The target was a universal stress protein, a member of a family widely associated with helping cells endure harsh conditions. The site was a patch of strands bordered by helices and loops, with a mix of charged, polar and hydrophobic side chains.

Target sequence: MYKQILVPVDLNEKGFADKAVELAVWHAKQSNAELHLLNVLPGIHMSMVSSYFPKDAAKKMKEDVSIQLNEFAAKFVDEEVVYKVHVSEGKPYVTILDYAERLGADLIVMPSHKRSKIDKVMLGSVASKVVENSPINVMVVKPQG

The binder was an antibody Fv, with residues numbered sequentially along each chain rather than by an antibody convention.

Starting design: VH: EVKLVESEGGLVQPGSSMKFSCTASGFTFSEYGMAWVRQVPGKGLEWVANIGKNGNRIDYLDSLKSRFIISRDNAKNILYLQMSSLKSEDTATYYCARLDSKRDTYYWGQGTTLTVSS VL: DIVMTQSQKFMSTSVGDRVSVTCKASQNIDSYLAWYQQKPGQSPKALIYSASRRLSGVPDRFTGSGSGTDFTLTINNVQSEDLAYFCQQSFVTPYTFGGGTKLEIK

Modelled complex:
């Protein structure tokens, strides 16, 4: 039984984000948990983006992504599930763990990795680091197909 | 015009039970989450409980969850708060509130006063 | 639980003044903060959501600012009916309130 569920969402990755969010919503419904959707923006460490953007571009990007994340949540999160959306800039696994701590999350639900289903499913670098460093349960959702 | 009107308050003795109702009008009641918040003399505002629009998703302040029950009747547009084993520290003005989930704000009713005293 | 602290319980001021009401969260709550006004004999009314956004119908003399842990409600052109202001966090349950700041209008 969970109370606070954190779901990192990548709006640009079809299939991976959708599956993890669907499973997280199901668990939130079963546990009557609060759902927290987090998008982590690539920060100033994106060399091409940082050299191109004006000084207030990060603020505008956060605002745009927040709108998109709210629209996503309205489509995929059942109305009976209380949710919040969060957009933050930073290193993905660090930011995910920071929000988990600040929210008092007791479950993180995230996609695993892009791998051939014939070989084996391996954790991506973000998921691997979250699992290694998380003090709470992490549900890694495997891709289908 | 949005209106939230709490039932009449009162003076009760410790250990008693009481039930507040809140009648809603001017909006589609079944489309909104609702809450109770109380204003305790000398302590200020304290969140009591939330309830989702379908009667699901009930949350309480932990210290109150064993004695207080929030419920709603969407057919009658009424929100309820059932309070049992009342203590003197439950003395407060109780507000019915409508939750604006997009802005995370409350729209507050008129308030009703409960006094718990021997 | 997240503790919301309004360190000034009372503030003396005059009609027309500019005052700042502060609110501090015990941890980073991003911008999940609302400000409420309560006039004598009335229930609270929301003024500001998301730390800095005015609700519809709220005069522009009310300005919210801050993020993280430190938040400010600035009230320009104080009116004789302005009395009490409360902050509330909505980052995570339980949704806690500040203790309130009451203006004493001269």
């Amino acid at each position: 039984m969970y109370k606070q569920i954190l779901v990192p969402v990548d709006l640009n990755e079809k299939g991976f984000a959708d599956k993890a969010v669907e499973l997280a919503v199901w668990h939130a419904k079963q546990s009557n948990a609060e759902l927290h959707l987090l998008n982590v923006l690539p920060g100033i460490h994106m060399s091409m983006v940082s050299s191109y953007f004006p000084k207030d571009a990060a603020k505008k990007m956060k605002e745009d992504v927040s709108i998109q994340l709210n629209e996503f949540a309205a489509k995929f999160v059942d109305e009976e599930v209380v949710y919040k959306v969060h957009v933050s800039e930073g290193k993905p696994y660090v930011t995910i763990l920071d929000y988990a701590e600040r929210l008092g999350a007791d479950l993180i639900v995230m996609p695993s990795h892009k791998r051939s289903k014939i070989d084996k499913v391996m954790l991506g670098s973000v998921a691997s680091k979250v699992v290694e460093n998380s003090p709470i349960n992490v549900m890694v959702v495997k891709p289908q197909g | 015009e949005v209106k939230l009107v709490e039932s009449e308050g009162g003076l009760v003795q410790p250990g008693s039970s009481m039930k507040f109702s809140c009648t809603a009008s001017g909006f589609t009641f079944s489309e909104y989450g609702m809450a109770w918040v109380r204003q305790v003399p000398g302590k200020g505002l304290e969140w009591v409980a939330n309830i989702g629009k379908n009667g699901n998703r009930i949350d309480y302040l932990d210290s109150l969850k064993s004695r207080f029950i929030i419920s709603r009747d969407n057919a009658k547009n009424i929100l309820y708060l059932q309070m049992s084993s009342l203590k003197s520290e439950d003395t407060a003005t109780y507000y019915c509130a409508r939750l604006d989930s997009k802005r995370d704000t409350y729209y507050w009713g008129q308030g009703t006063t409960l006094t718990v005293s021997s | 639980d997240i503790v919301m602290t309004q360190s000034q319980k009372f503030m003396s001021t005059s009609v027309g003044d500019r005052v700042s009401v502060t609110c501090k969260a015990s941890q980073n709550i991003d911008s999940y903060l609302a400000w409420y006004q309560q006039k004598p004999g009335q229930s609270p009314k929301a003024l500001i959501y998301s730390a800095s956004r005015r609700l519809s119908g709220v005069p522009d003399r009310f300005t919210g600012s801050g993020s993280g842990t430190d938040f400010t409600l600035t009230i320009n052109n104080v009116q004789s009916e302005d009395l009490a202001y409360f902050c509330q966090q909505s980052f995570v349950t339980p949704y806690t309130f500040g203790g309130g700041t009451k203006l004493e209008i001269k």

All structures and binding effects described here were computed, and none was measured. Binder residues carry a VH or VL label, and residues without one belong to the target. Each variant was made from the best design so far, the incumbent, and compared with it.

In the starting model, the VL loops covered target Q4, E34, the strand from K84 to H86, and a helix bearing Y99, R102 and L103. The VH loops reached K84 and the loop from E79 to V82.

VL F91G, in CDR-L3, gave a large predicted loss. The phenylalanine had rested against H86, Y99, R102 and L103, spanning strand and helix, and without it the Fv could not be placed reliably on the target. Glycine has no side chain to fill that space and also makes a loop more flexible, either of which could have contributed.

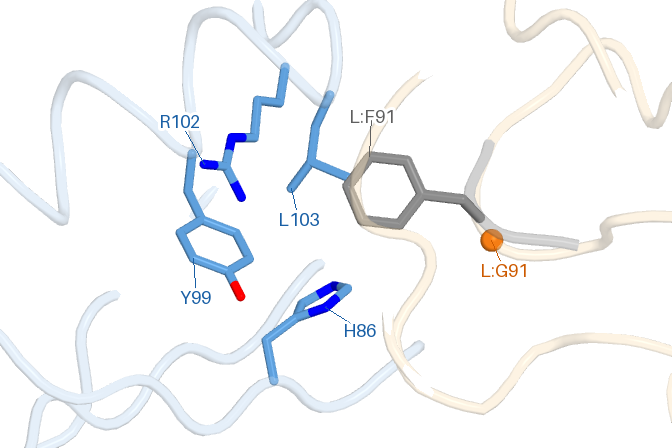
VL F91G is shown beside H86, Y99, R102 and L103, with the old side chain in gray, the new residue in orange and the target residues in blue. In every panel, a dashed line is a polar contact in that particular model; only those that persist from model to model count as bonds in the text.

VH D104E, in CDR-H3, left predicted binding about the same and was not kept. Aspartate and glutamate both formed a salt bridge with K84. The long, flexible lysine could probably meet either acid, so the extra methylene made little difference.

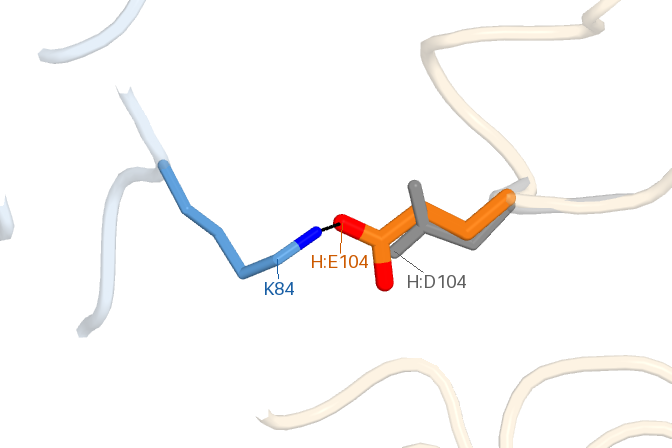
VH D104E is shown with target K84, the old binder laid onto the new pose.

VL D30L, in CDR-L1, brought a large predicted loss. The aspartate had lain against Y99, hydrogen-bonded to it and formed a salt bridge with R102. Leucine branches at the same point but can make neither polar interaction, which may explain why no dependable model of the complex emerged.

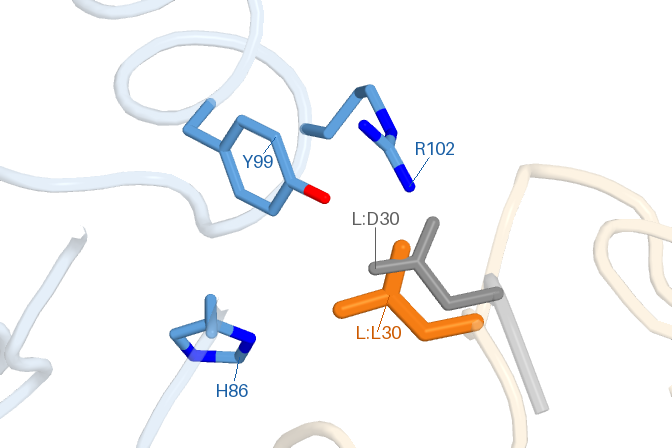
VL D30L is laid onto the earlier design's pose beside target H86, Y99 and R102.

With VL F91P, the result was a large predicted loss, and the binding geometry became uncertain. Proline is nonpolar, but its small ring folds back onto the backbone and probably could not cover the surface that phenylalanine had shared with H86 and the helix. It may also have distorted the loop.

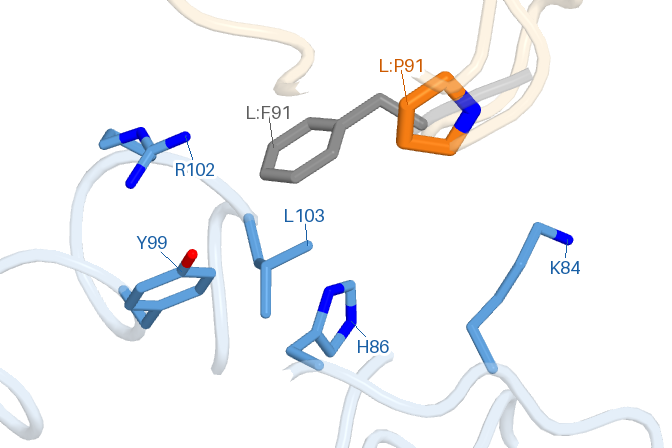
VL F91P is superposed on the earlier pose near target K84, H86, Y99, R102 and L103.

VL D30I produced a large predicted loss. Like leucine, isoleucine removed the carboxylate that had engaged Y99 and R102, and the variant had no convincing placement. The shared outcome pointed to the missing acid more than to where the side chain branched.

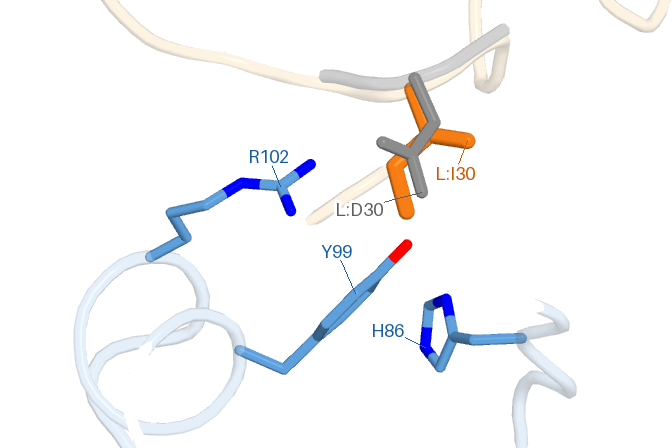
VL D30I appears on the earlier design's pose with target H86, Y99 and R102.

One position earlier in CDR-L1, VL I29W gave a large predicted loss. The isoleucine had only grazed R102, so its contacts did not explain why the complex could no longer be modelled with confidence. This residue often points inward to support the loop, and a bulky tryptophan may have displaced its neighbours.

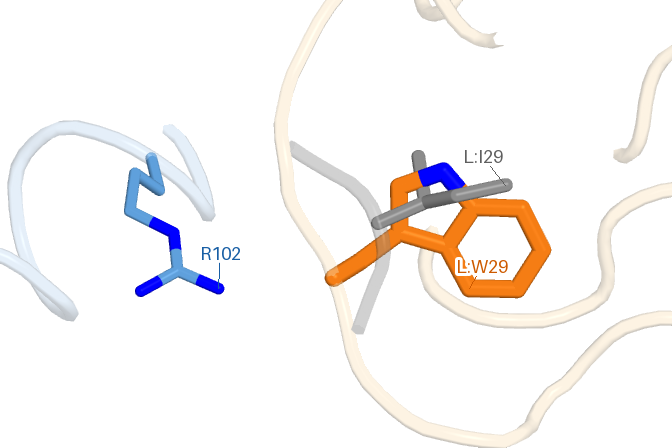
VL I29W is shown next to target R102.

VL F91Y led to a large predicted loss. Tyrosine kept the ring that had met H86, Y99, R102 and L103 and added only a hydroxyl, yet no trustworthy pose was found. The space around the ring's tip may have been too tight, or may have offered no partner for a buried polar group.

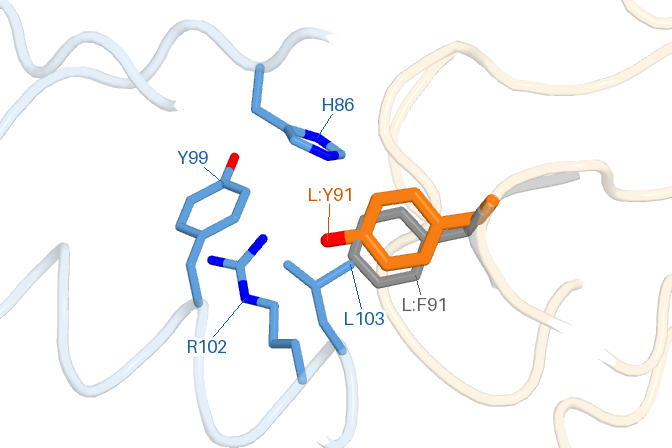
VL F91Y is seen among target H86, Y99, R102 and L103.

For VL D30Y, the predicted loss was large. Tyrosine can form hydrogen bonds, but it is much bulkier than aspartate and has no negative charge to offer near R102. With the variant's placement unresolved, the effects of size and charge could not be separated.

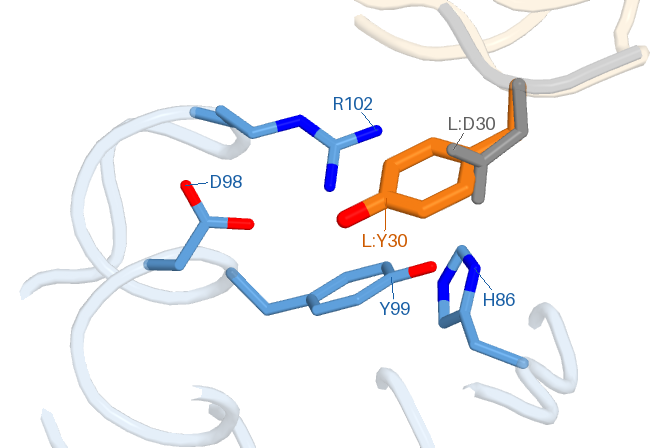
VL D30Y is overlaid on the earlier pose with target H86, D98, Y99 and R102.

VL D30E gave a predicted gain and became the incumbent. Glutamate kept the hydrogen bond to Y99 and also reached H86, hydrogen-bonding to it and lying against it. It gave up the aspartate's packing with Y99 and the salt bridge with R102. Elsewhere, VL N28 lost one hydrogen bond to R102, VL Y32 lost its bond to H86, and VH R57 came into contact with N32.

The longer acid appeared to suit the site because it could link H86 on the strand with Y99 on the helix. Together with the leucine, isoleucine and tyrosine results, this suggested that a carboxylate mattered here, although the original salt bridge was dispensable.

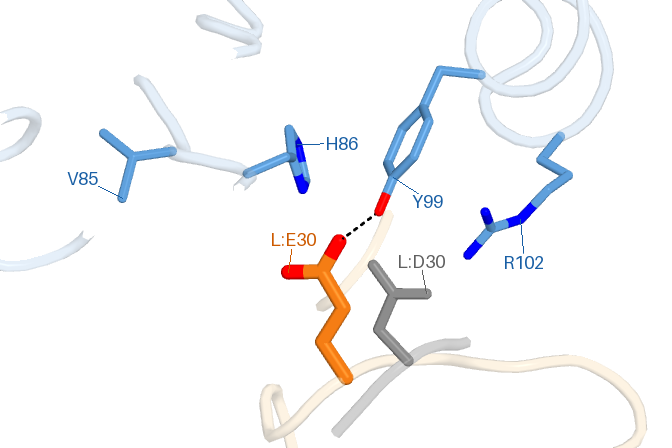
VL D30E is shown with target V85, H86, Y99 and R102.

VL F91Y, now made alongside VL E30, gave a large predicted loss. This time the model could be inspected: tyrosine still touched H86, R102 and L103, but no longer Y99. The hydrogen bond from VL E30 to Y99 also disappeared, as did the one from the VL N28 backbone to R102. The added hydroxyl thus seemed to disturb both the ring's own fit and the neighbouring CDR-L1.

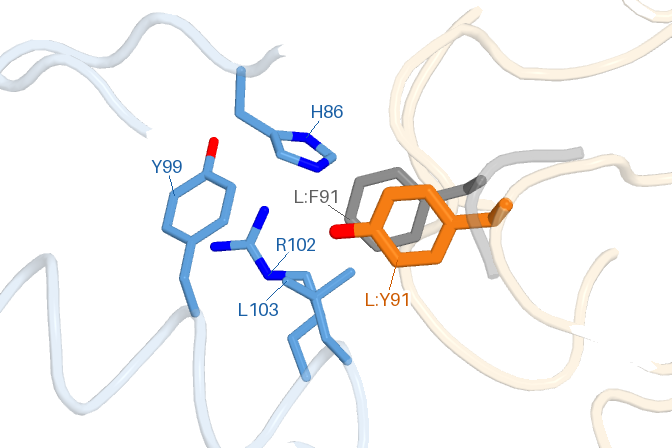
VL F91Y is drawn against target H86, Y99, R102 and L103.

VL Y32E, in CDR-L1, resulted in a large predicted loss. The tyrosine had lain along K84 and hydrogen-bonded to the backbone of V85, whereas glutamate made a salt bridge with K84 and the Fv shifted. VH N54 and VH N56 picked up contacts with E79, but VL E30 let go of H86 and VH R57 left N32. The new charge pair was apparently a poor substitute for a ring and hydroxyl that helped align the binder on the strand.

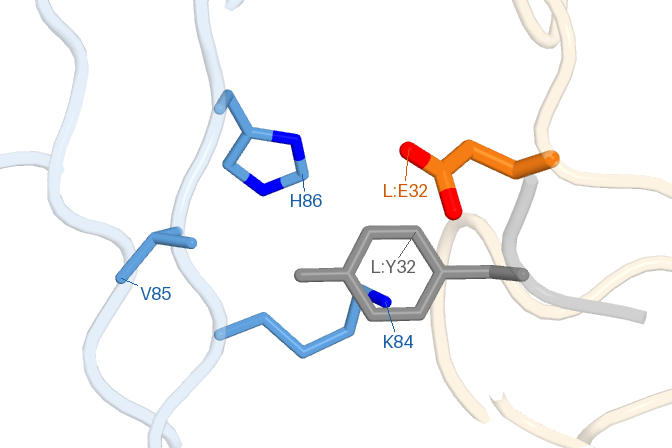
VL Y32E is shown beside target K84, V85 and H86.

In CDR-H2, VH K53Y caused a large predicted loss. The lysine made only marginal contact with E79 in the incumbent, and the variant yielded no reliable complex, so the contacts offered little explanation. The same lysine had formed a salt bridge with E79 in the starting model, however, and a flexible positive side chain may have suited this acidic loop better than a neutral ring.

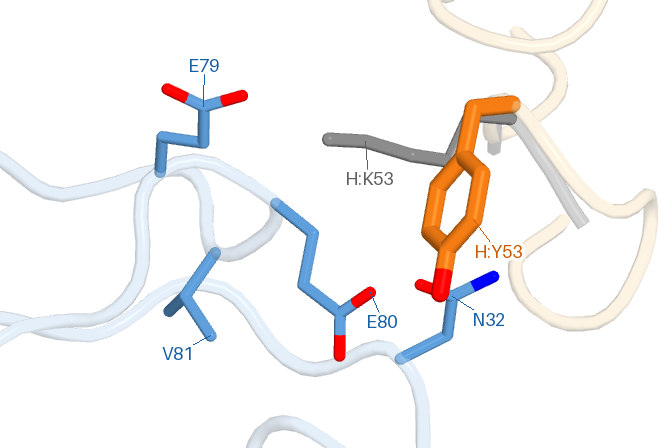
VH K53Y is laid onto the earlier pose near target N32, E79, E80 and V81.

VL V92P, in CDR-L3, gave a predicted loss, though a less severe one. Valine had touched both Q4 and L103, while proline retained only L103. The backbone of VL T93 gained a hydrogen bond to Q4, but VH D104 lost its salt bridge with K84 and VL Y95 its hydrogen bond to E34. Proline's constrained backbone may have altered the loop enough to affect these other contacts.

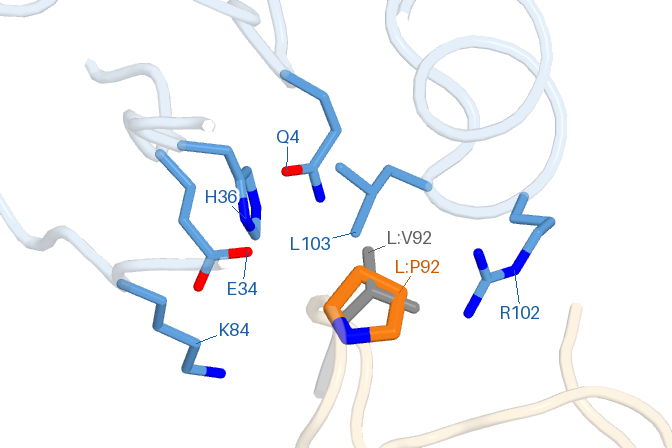
VL V92P is shown with target Q4, E34, H36, K84, R102 and L103.

At the same position, VL V92W brought a large predicted loss and left the binding mode uncertain. The space that valine occupied by Q4 and L103 was probably too small for an indole ring. Extra hydrophobic surface tends to help only where there is room to bury it.

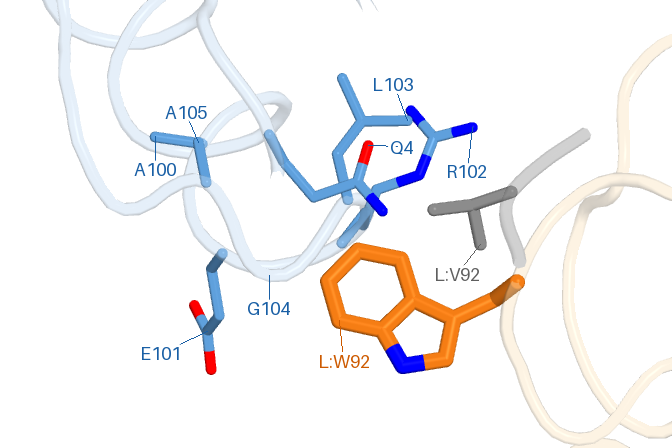
VL V92W is superposed on the earlier pose beside target Q4 and the stretch from A100 to A105.

VH R57K, in CDR-H2, was essentially neutral in the predictions, and the incumbent stayed. Lysine rested against N32 as arginine had, and its backbone added a hydrogen bond to that residue. Exchanging one long positive side chain for another brought no clear benefit, even with the extra bond.

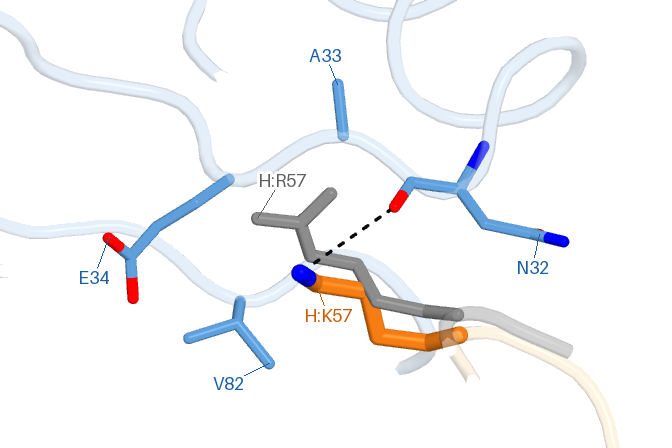
VH R57K is shown near target N32, A33, E34 and V82, with the old binder laid onto the new pose.

VH R57Q gave a predicted gain and joined VL D30E in the incumbent. In place of arginine's packing against N32, glutamine hydrogen-bonded to the backbone of A28, while its own backbone bonded to N32. There were apparent costs: VL F91 lost contact with R102, VL Y95 lost a hydrogen bond to K84, and the framework residue VH K65 came close to the similarly charged K3.

Lysine had made the backbone bond to N32 without a gain, so that bond alone was an unlikely cause. More plausibly, the benefit came from the amide reaching A28, from removing a positive charge, or from both.

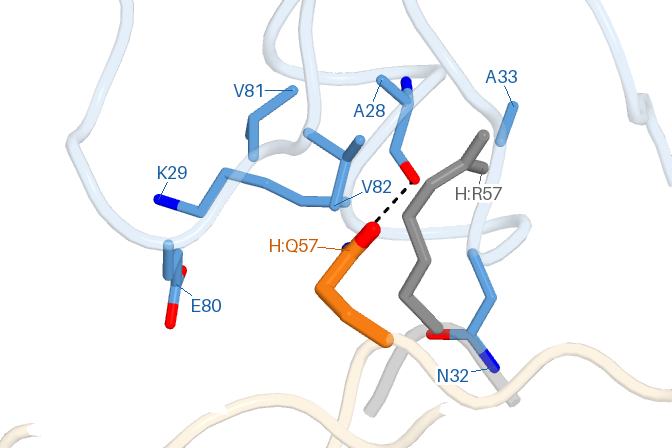
VH R57Q is shown with target A28, K29, N32, A33 and E80 to V82, the old binder laid onto the new pose.

VH N54K, also in CDR-H2, made no appreciable difference to predicted binding and was not carried forward. The asparagine's hydrogen bond to E80 became a salt bridge, while VH Q57 settled against E80 and lost its bonds to A28 and N32. The new charge pair and the lost hydrogen bonds may have roughly cancelled.

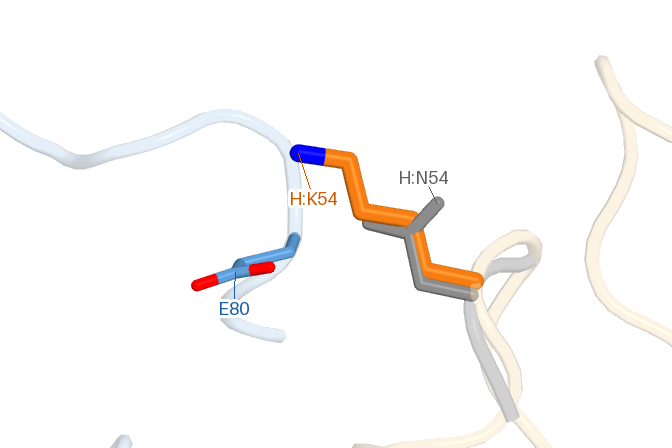
VH N54K is shown next to target E80.

The best design overall was VL D30E/VH R57Q, which showed a large predicted gain over the start and had a confidently modelled interface.

Final design: VH: EVKLVESEGGLVQPGSSMKFSCTASGFTFSEYGMAWVRQVPGKGLEWVANIGKNGNQIDYLDSLKSRFIISRDNAKNILYLQMSSLKSEDTATYYCARLDSKRDTYYWGQGTTLTVSS VL: DIVMTQSQKFMSTSVGDRVSVTCKASQNIESYLAWYQQKPGQSPKALIYSASRRLSGVPDRFTGSGSGTDFTLTINNVQSEDLAYFCQQSFVTPYTFGGGTKLEIK

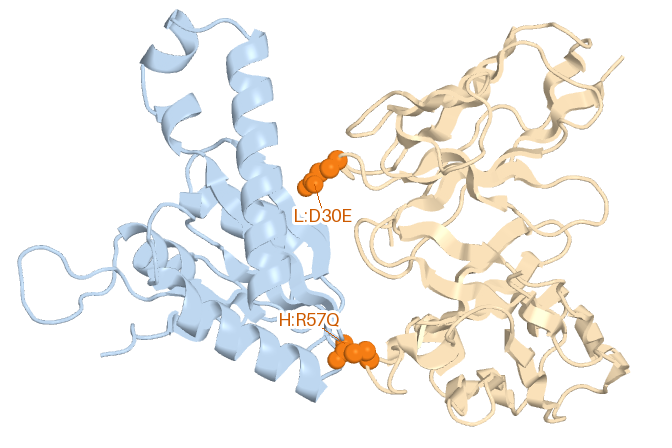
The whole final complex is shown with the target in pale blue, the binder in pale orange and the side chains of VL D30E/VH R57Q as orange spheres.

Against this target, the predictions favored a closely fitted VL surface where the K84 to H86 strand met the Y99 to L103 helix. They preferred phenylalanine at VL 91 to cover H86, Y99 and L103, and an acid at VL 30, ideally glutamate, to hydrogen-bond with H86 and Y99. Tyrosine at VL 32 suited K84 and the V85 backbone, while a compact valine at VL 92 fitted against Q4, H36 and L103. On VH, they favored a neutral glutamine at 57 near A28 and N32 and lysine at 53 near E79, and they accepted either acid at VH 104 and either asparagine or lysine at VH 54.

The predictions argued against uncharged replacements at VL 30, against glycine, proline or even an added hydroxyl at VL 91, and against proline at VL 92. Large aromatic rings fared badly at VL 29, VL 92 and VH 53. A new salt bridge was not enough in itself either: at VL 32 and VH 54, it came at the expense of existing contacts and brought no predicted gain.